How does a small helical protein cover a site that is both greasy and charged? The target here, methylmalonyl-CoA epimerase from the Bacteroidota/Chlorobiota group, presents strands and helices on which hydrophobic side chains mingle with histidines, acids and lysines. A partner has to bury the nonpolar surface without stranding polar groups away from water.

Here is the target: MRLDHIGIAVADLKAADELIARLLGRAPYKQEVVAEQSVITSFFDAGAQDAKLELVAPEGARGPIQKYLDKRGPGIHHLAFEVDDIRAEMARLAADGFQLLQEEPSLGADNKLVCFLHPKSTGGVLVEICQTRKS

And here is our starting minibinder, 81 residues long: SLTERTKRKYEREMKGLEKLLEMYEKKHEAAKAARSPKAAEYDREIAATLYIMFGLEFLAAKTLKDLREQEAAEQGRRRHQ

The predicted pose of the binder on its target:
Amino acid sequence: MRLDHIGIAVADLKAADELIARLLGRAPYKQEVVAEQSVITSFFDAGAQDAKLELVAPEGARGPIQKYLDKRGPGIHHLAFEVDDIRAEMARLAADGFQLLQEEPSLGADNKLVCFLHPKSTGGVLVEICQTRKS
Amino acid sequence: SLTERTKRKYEREMKGLEKLLEMYEKKHEAAKAARSPKAAEYDREIAATLYIMFGLEFLAAKTLKDLREQEAAEQGRRRHQ
């Protein structure tokens, strides 16, 4: 299991992009406005072997992302870990008392399979595990 | 299509979470009005539900965008071959 990315919830993507770009000394390599215009994401590569940073902002004033920000404010939203065999890891984690949010892996971006762990079982952090599918 | 099936799966999961959120919001308002100590418990459940909904919404958005781009690229190749 290895760190794949850190998701960061932000209220103002433009301001956050500028701040993080100054921190890292580089601009985001990609920005996406995604499905139904509800999410804007900026992607930063921290280095050739480093995990990525994904800054996520809401597009509209209503919805779960804005409601989350109203209750918790901006900050680290989730950690994502790449695994070699997601079904084996799901079985191992369930047997070890972690709460899976899914019975089966879901399709994710970048040709990945994804499963979330409930934050109650991880000490309050939303954890994602993912596996890159072979084509 | 894989995109349509995937979109419907995310919509069903999000609808389930929306119903759960509505339930906790109603319980929270009732507990507040009654000055019940359970109000704090329901507020924590609201926060946890929104946390998960954020993650699902973000995952769905990334995934559906990728699938649509893959379909567009496949259609482009077929027209040029």

The binder's second helix supplies most of the interface, with help from the first. Each trial edits the running best and is compared with it. All structures and changes in binding are computed, and none is measured.

## Trial 1: D66I

We begin on the binder's second helix, replacing Asp66 with isoleucine. The aspartate touches target Ala109 and hydrogen-bonds to the backbone of target Asp110, despite their like charges. The edit is predicted to destabilize the complex. No reliable bound arrangement emerges, so we can only suspect that a bulky, branched hydrophobe suits this loop poorly.

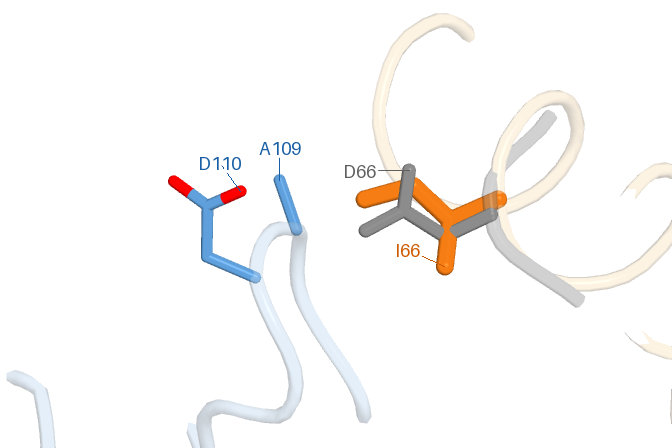
D66I beside target Ala109 and Asp110, with the old side chain gray, the new one orange and target residues blue. Only one of the repeated predictions is pictured each time, with dashes for its possible hydrogen bonds; some don't hold up in repeat predictions, and the text doesn't count them.

## Trial 2: F54D

Binder Phe54, midway along that helix, rests against the target's Ala9, Val56, Ile65, Tyr68 and His77. With aspartate in its place, predicted affinity falls, and the binder's placement becomes uncertain. Burying a carboxylate among largely nonpolar neighbours is probably costly.

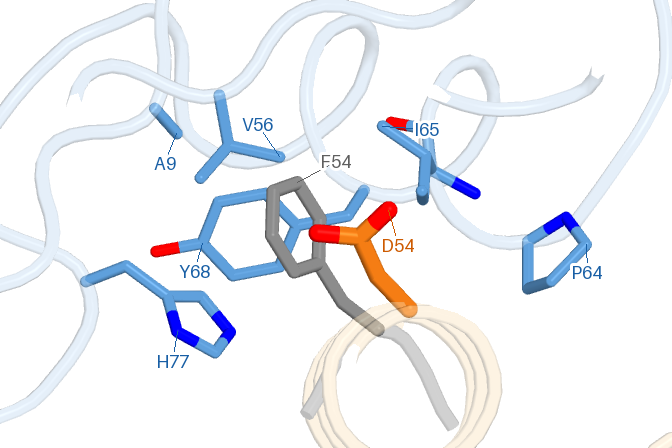
F54D laid onto the earlier pose, among target Ala9, Val56, Pro64, Ile65, Tyr68 and His77.

## Trial 3: T49I

Now take Thr49, a second-helix binder residue with no lasting target contact. Isoleucine here is predicted to be neutral. It finds no steady partner either, so its extra hydrocarbon apparently goes unused.

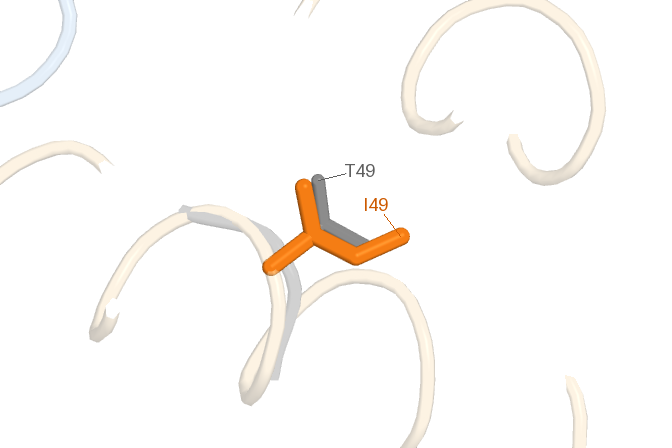
T49I, with no target residue near enough to draw.

## Trial 4: E45W

A turn earlier, binder Glu45 forms a salt bridge with target Lys120. Substituting tryptophan is predicted to diminish binding. The variant cannot be placed with confidence, but losing the charge pair is a plausible cause, as is the ring's bulk.

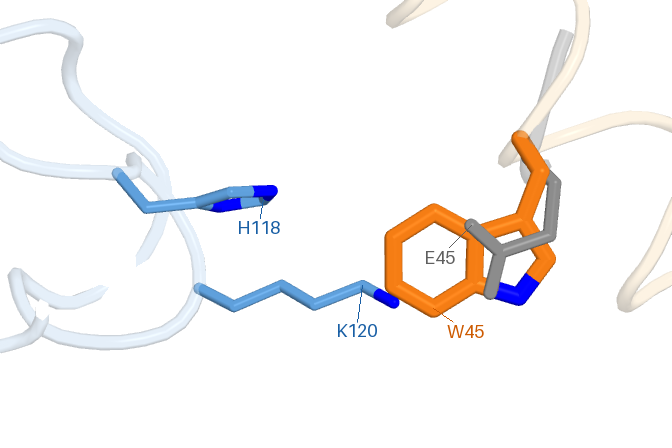
W45 from edit E45W laid onto the earlier pose, near target His118 and Lys120.

## Trial 5: I52L

What about moving a methyl branch? Binder Ile52, which meets the target's Leu101, His118 and Pro119, becomes leucine. Predicted binding is essentially unchanged. Leucine lets go of His118 but keeps Leu101 and Pro119, which seems sufficient. The running best retains isoleucine.

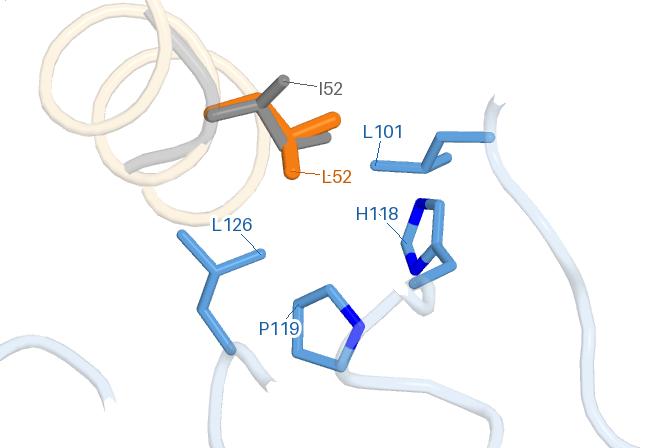
I52L with target Leu101, His118, Pro119 and Leu126.

## Trial 6: K62V

Binder Lys62 leans on target Phe43 and pairs with target Glu54, on a strand. When we swap in valine, predicted affinity holds level. Valine touches target Ala109 instead. Perhaps the salt bridge barely repays the cost of stripping water from its charges. Lysine stays.

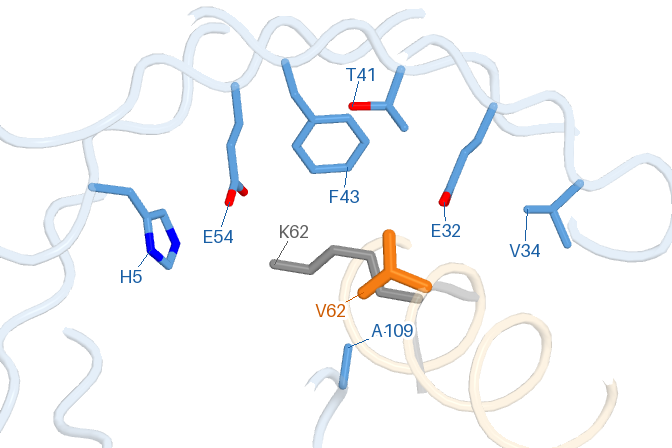
K62V amid target His5, Glu32, Val34, Thr41, Phe43, Glu54 and Ala109.

## Trial 7: Y10A

Over on the first helix, binder Tyr10 hydrogen-bonds to the backbone of target Leu107. Trimming it to alanine is predicted to make little difference. Alanine has no regular partner, while binder Leu56 gains target Phe116 and binder Tyr51 loses target Arg72. The hydrogen bond looks dispensable, and our starting design remains the running best.

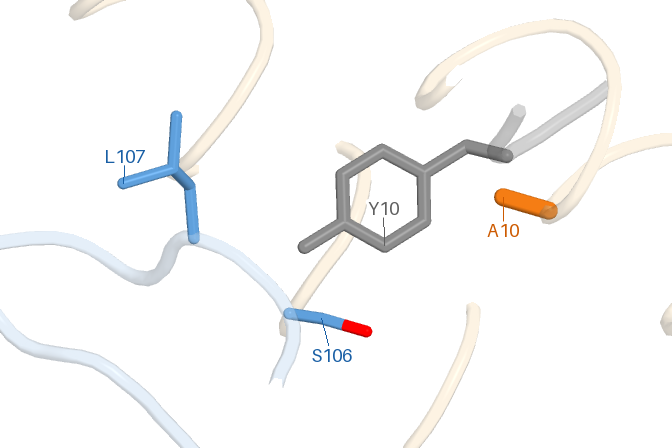
Y10A near target Ser106 and Leu107.

## Trial 8: E57H

Back on the second helix, binder Glu57 lies against target Ile65. Make it histidine, and predicted affinity rises sharply. The histidine contacts the target's Gln37, Pro64 and Ile65, and hydrogen-bonds to the Gln37 backbone. Binder Met14 also takes over from binder Met53 at Pro64, and binder Phe58 reaches target Val39.

Why might this help? An imidazole can be uncharged, offering a flat face to nonpolar neighbours and a polar edge to the backbone, whereas glutamate prefers to stay hydrated. We carry E57H forward.

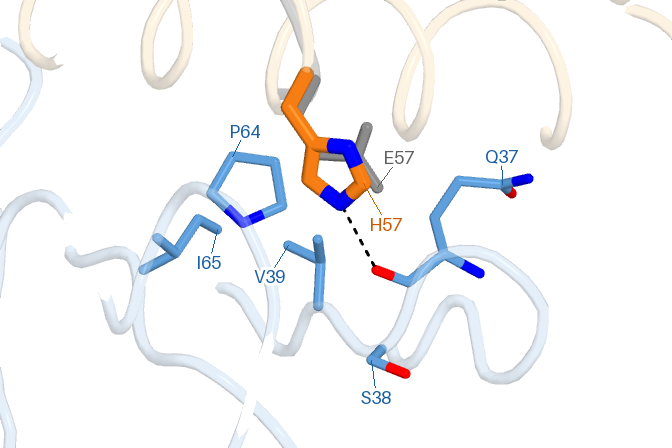
E57H among target Gln37, Ser38, Val39, Pro64 and Ile65.

## Trial 9: K7E

In the running best, Lys7 on the binder's first helix makes a salt bridge with target Glu36. Reversing its charge is predicted to be neutral. Glutamate makes no persistent contact, suggesting that this pairing contributes little. We keep lysine.

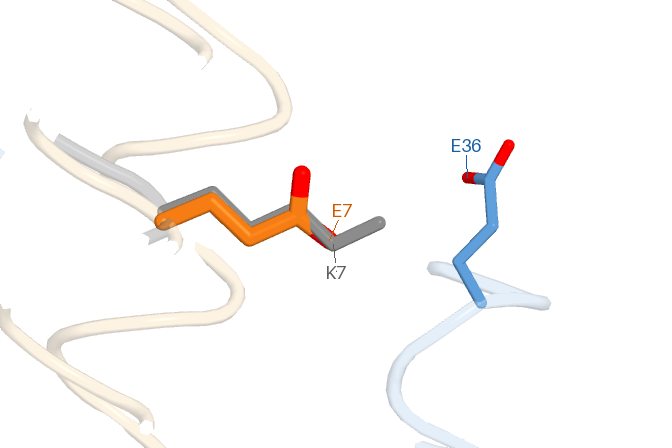
K7E with target Glu36.

## Trial 10: L59I

Leu59, on the binder's second helix, covers the target's strand residues Val114 and Phe116. With isoleucine, predicted binding is weaker. The Val114 contact disappears, and binder Phe58 loses target Glu54, although binder Lys62 gains target Ala109. Branching closer to the backbone probably fits this patch less well, so leucine stays.

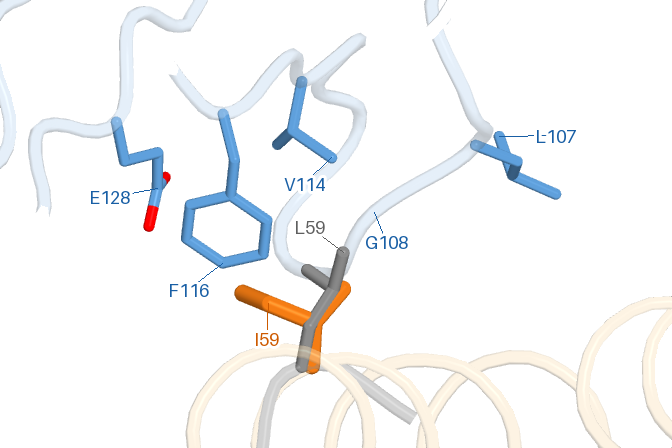
L59I with target Leu107, Gly108, Val114, Phe116 and Glu128.

## Trial 11: F54A

We return to binder Phe54, among the target's Ala9, Val56, Ile65, Tyr68 and His77, and try alanine. This is predicted to stabilize the complex. Alanine still touches Ile65, Tyr68 and His77, but gives up the others, and binder Phe58 loses target Val39.

Those losses don't explain a gain. Possibly the ring crowds the site, and a methyl group relieves that without the charge that aspartate brings. F54A joins E57H in the running best.

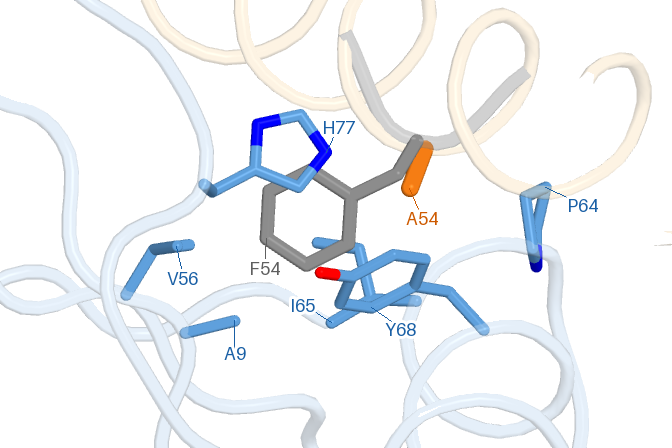
F54A among target Ala9, Val56, Pro64, Ile65, Tyr68 and His77.

## Trial 12: D66A

Next, alanine replaces binder Asp66, which contacts the target's Ala109 and Asp110 backbone. Predicted affinity scarcely moves. Alanine keeps Ala109 and sheds both the hydrogen bond and the nearby like charge, effects that may cancel; elsewhere, binder Glu69 approaches the similarly charged target Glu32. This suggests that isoleucine's trouble is its size or shape. Aspartate remains.

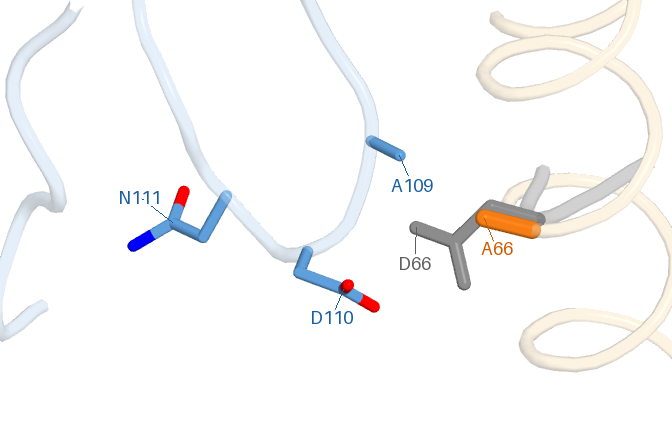
D66A beside target Ala109, Asp110 and Asn111.

## Trial 13: Y51L

Tyr51, on the binder's second helix, nestles among the target's Tyr68, His77, Pro119, Val125 and Leu126. Its backbone hydrogen-bonds to His77, and its side chain to the backbones of His77 and Leu126. Leucine here is predicted to be deleterious. It keeps those neighbours but loses the hydrogen bonds, so it may occupy the space without satisfying the polar groups. Binder Ile52, Ala61 and Lys65 also lose packing.

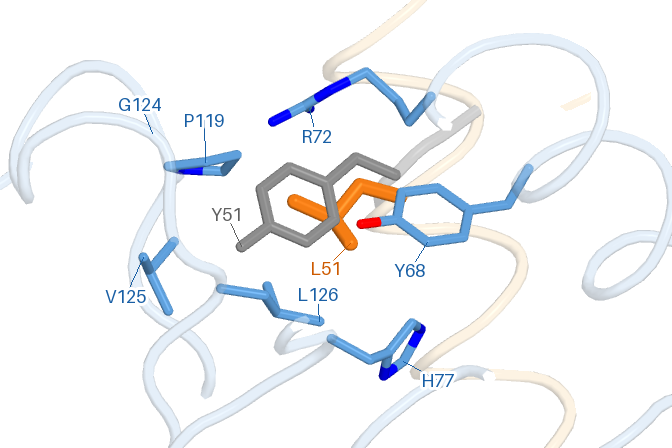
Y51L with target Tyr68, Arg72, His77, Pro119, Val125 and Leu126.

## Trial 14: A61Q

Binder Ala61 sits against the target's Val34, Gln37 and Val39. Extend it to glutamine, and predicted affinity falls. A hydrogen bond to Gln37 appears, yet Val34 is lost, and binder Met14 leaves target Pro64. The longer side chain may nudge the binder off a close fit. We stay with alanine.

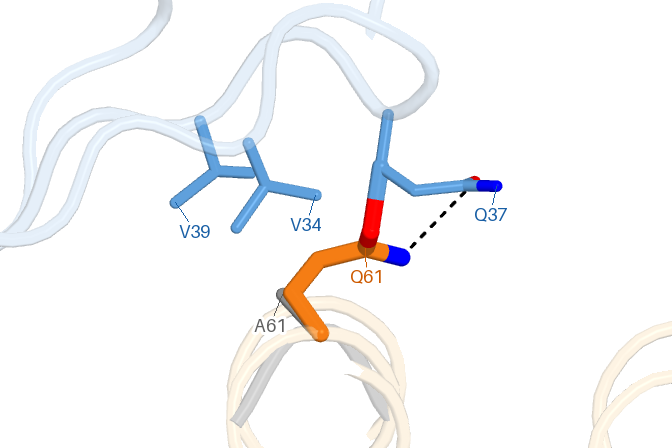
A61Q against target Val34, Gln37 and Val39.

## Trial 15: Y51T

Threonine now replaces binder Tyr51, with its broad packing and its hydrogen bonds to target His77 and Leu126. The edit is predicted to boost binding greatly. Threonine touches just the target's Tyr68 and Leu126, while its backbone still hydrogen-bonds to His77.

The contacts alone don't account for this. One reading is that a compact residue lets the helix settle while preserving the backbone bond that leucine loses. Y51T enters the running best.

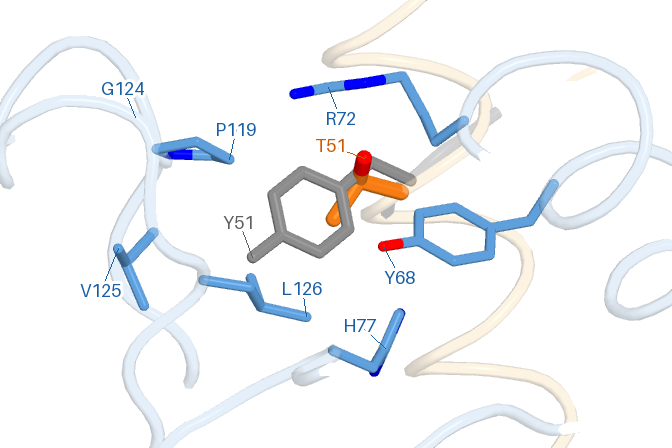
Y51T with target Tyr68, Arg72, His77, Pro119, Val125 and Leu126.

## Trial 16: T51F

Suppose binder Thr51, engaging the target's Tyr68, Leu126 and His77, becomes phenylalanine. Predicted binding is far weaker. The ring regains packing with target His77, Pro119 and Val125, and the backbone bond survives, though binder Arg68 loses its hydrogen bond to target Gln37. Bulk again seems the likely burden, this time without tyrosine's hydroxyl to compensate. Threonine stays.

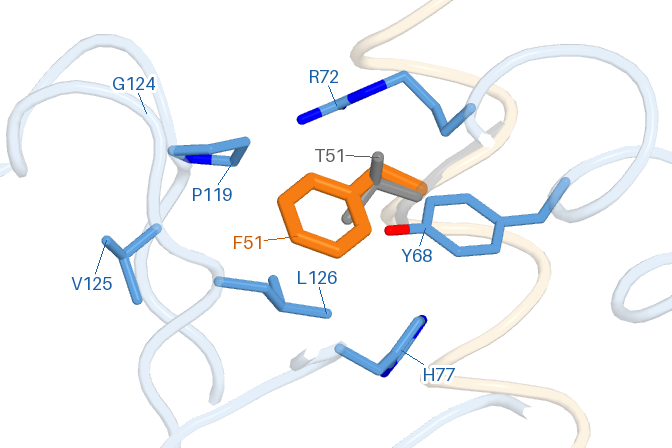
T51F with target Tyr68, Arg72, His77, Pro119, Val125 and Leu126.

## Trial 17: K7M

Methionine replaces binder Lys7, the salt-bridge partner of target Glu36. Predicted affinity is about the same. Methionine only grazes target Gln37, which binder Leu64 now contacts, and binder Tyr10 loses its bond to target Leu107. Charge at binder position 7 again appears unimportant, and we leave the edit behind.

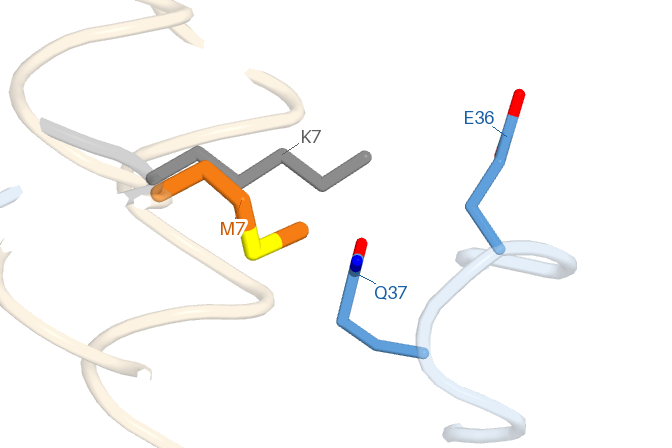
K7M near target Glu36 and Gln37.

## What the predictions favor

The overall best design carries Y51T/F54A/E57H, and its predicted binding is far stronger than that of the start: SLTERTKRKYEREMKGLEKLLEMYEKKHEAAKAARSPKAAEYDREIAATLTIMAGLHFLAAKTLKDLREQEAAEQGRRRHQ

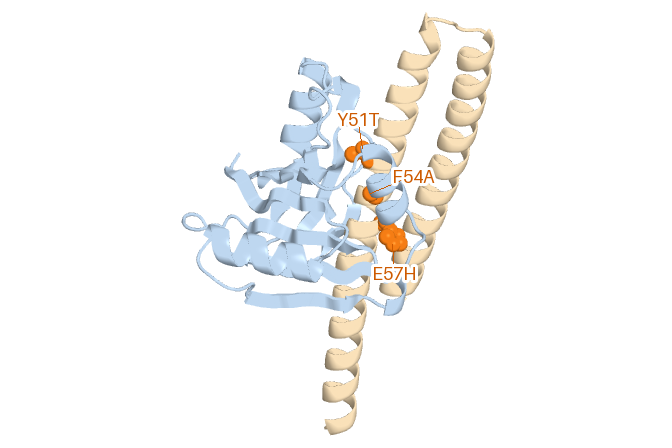
The final complex, target pale blue and binder pale orange, with the Y51T/F54A/E57H side chains as orange spheres.

So what does this target want? The predictions favor a closely seated second helix, with compact threonine at binder position 51, alanine at 54 and 61, and histidine at 57 to combine packing with a hydrogen bond. They favor Leu59 over the target's Val114 and Phe116, and Glu45 opposite its Lys120, while either isoleucine or leucine serves at 52. Binder Phe58 and Thr63 also lie on the target's strands, although neither is tested. Binder positions 7, 10, 49 and 62 tolerate the edits tried.

On the binder, the predictions argue against aromatic rings or leucine at 51, a carboxylate at 54 or 57, isoleucine at 59 or 66, glutamine at 61 and tryptophan at 45. Above all, near the target's Tyr68 and His77, they favor small, uncharged side chains, even when larger ones touch more.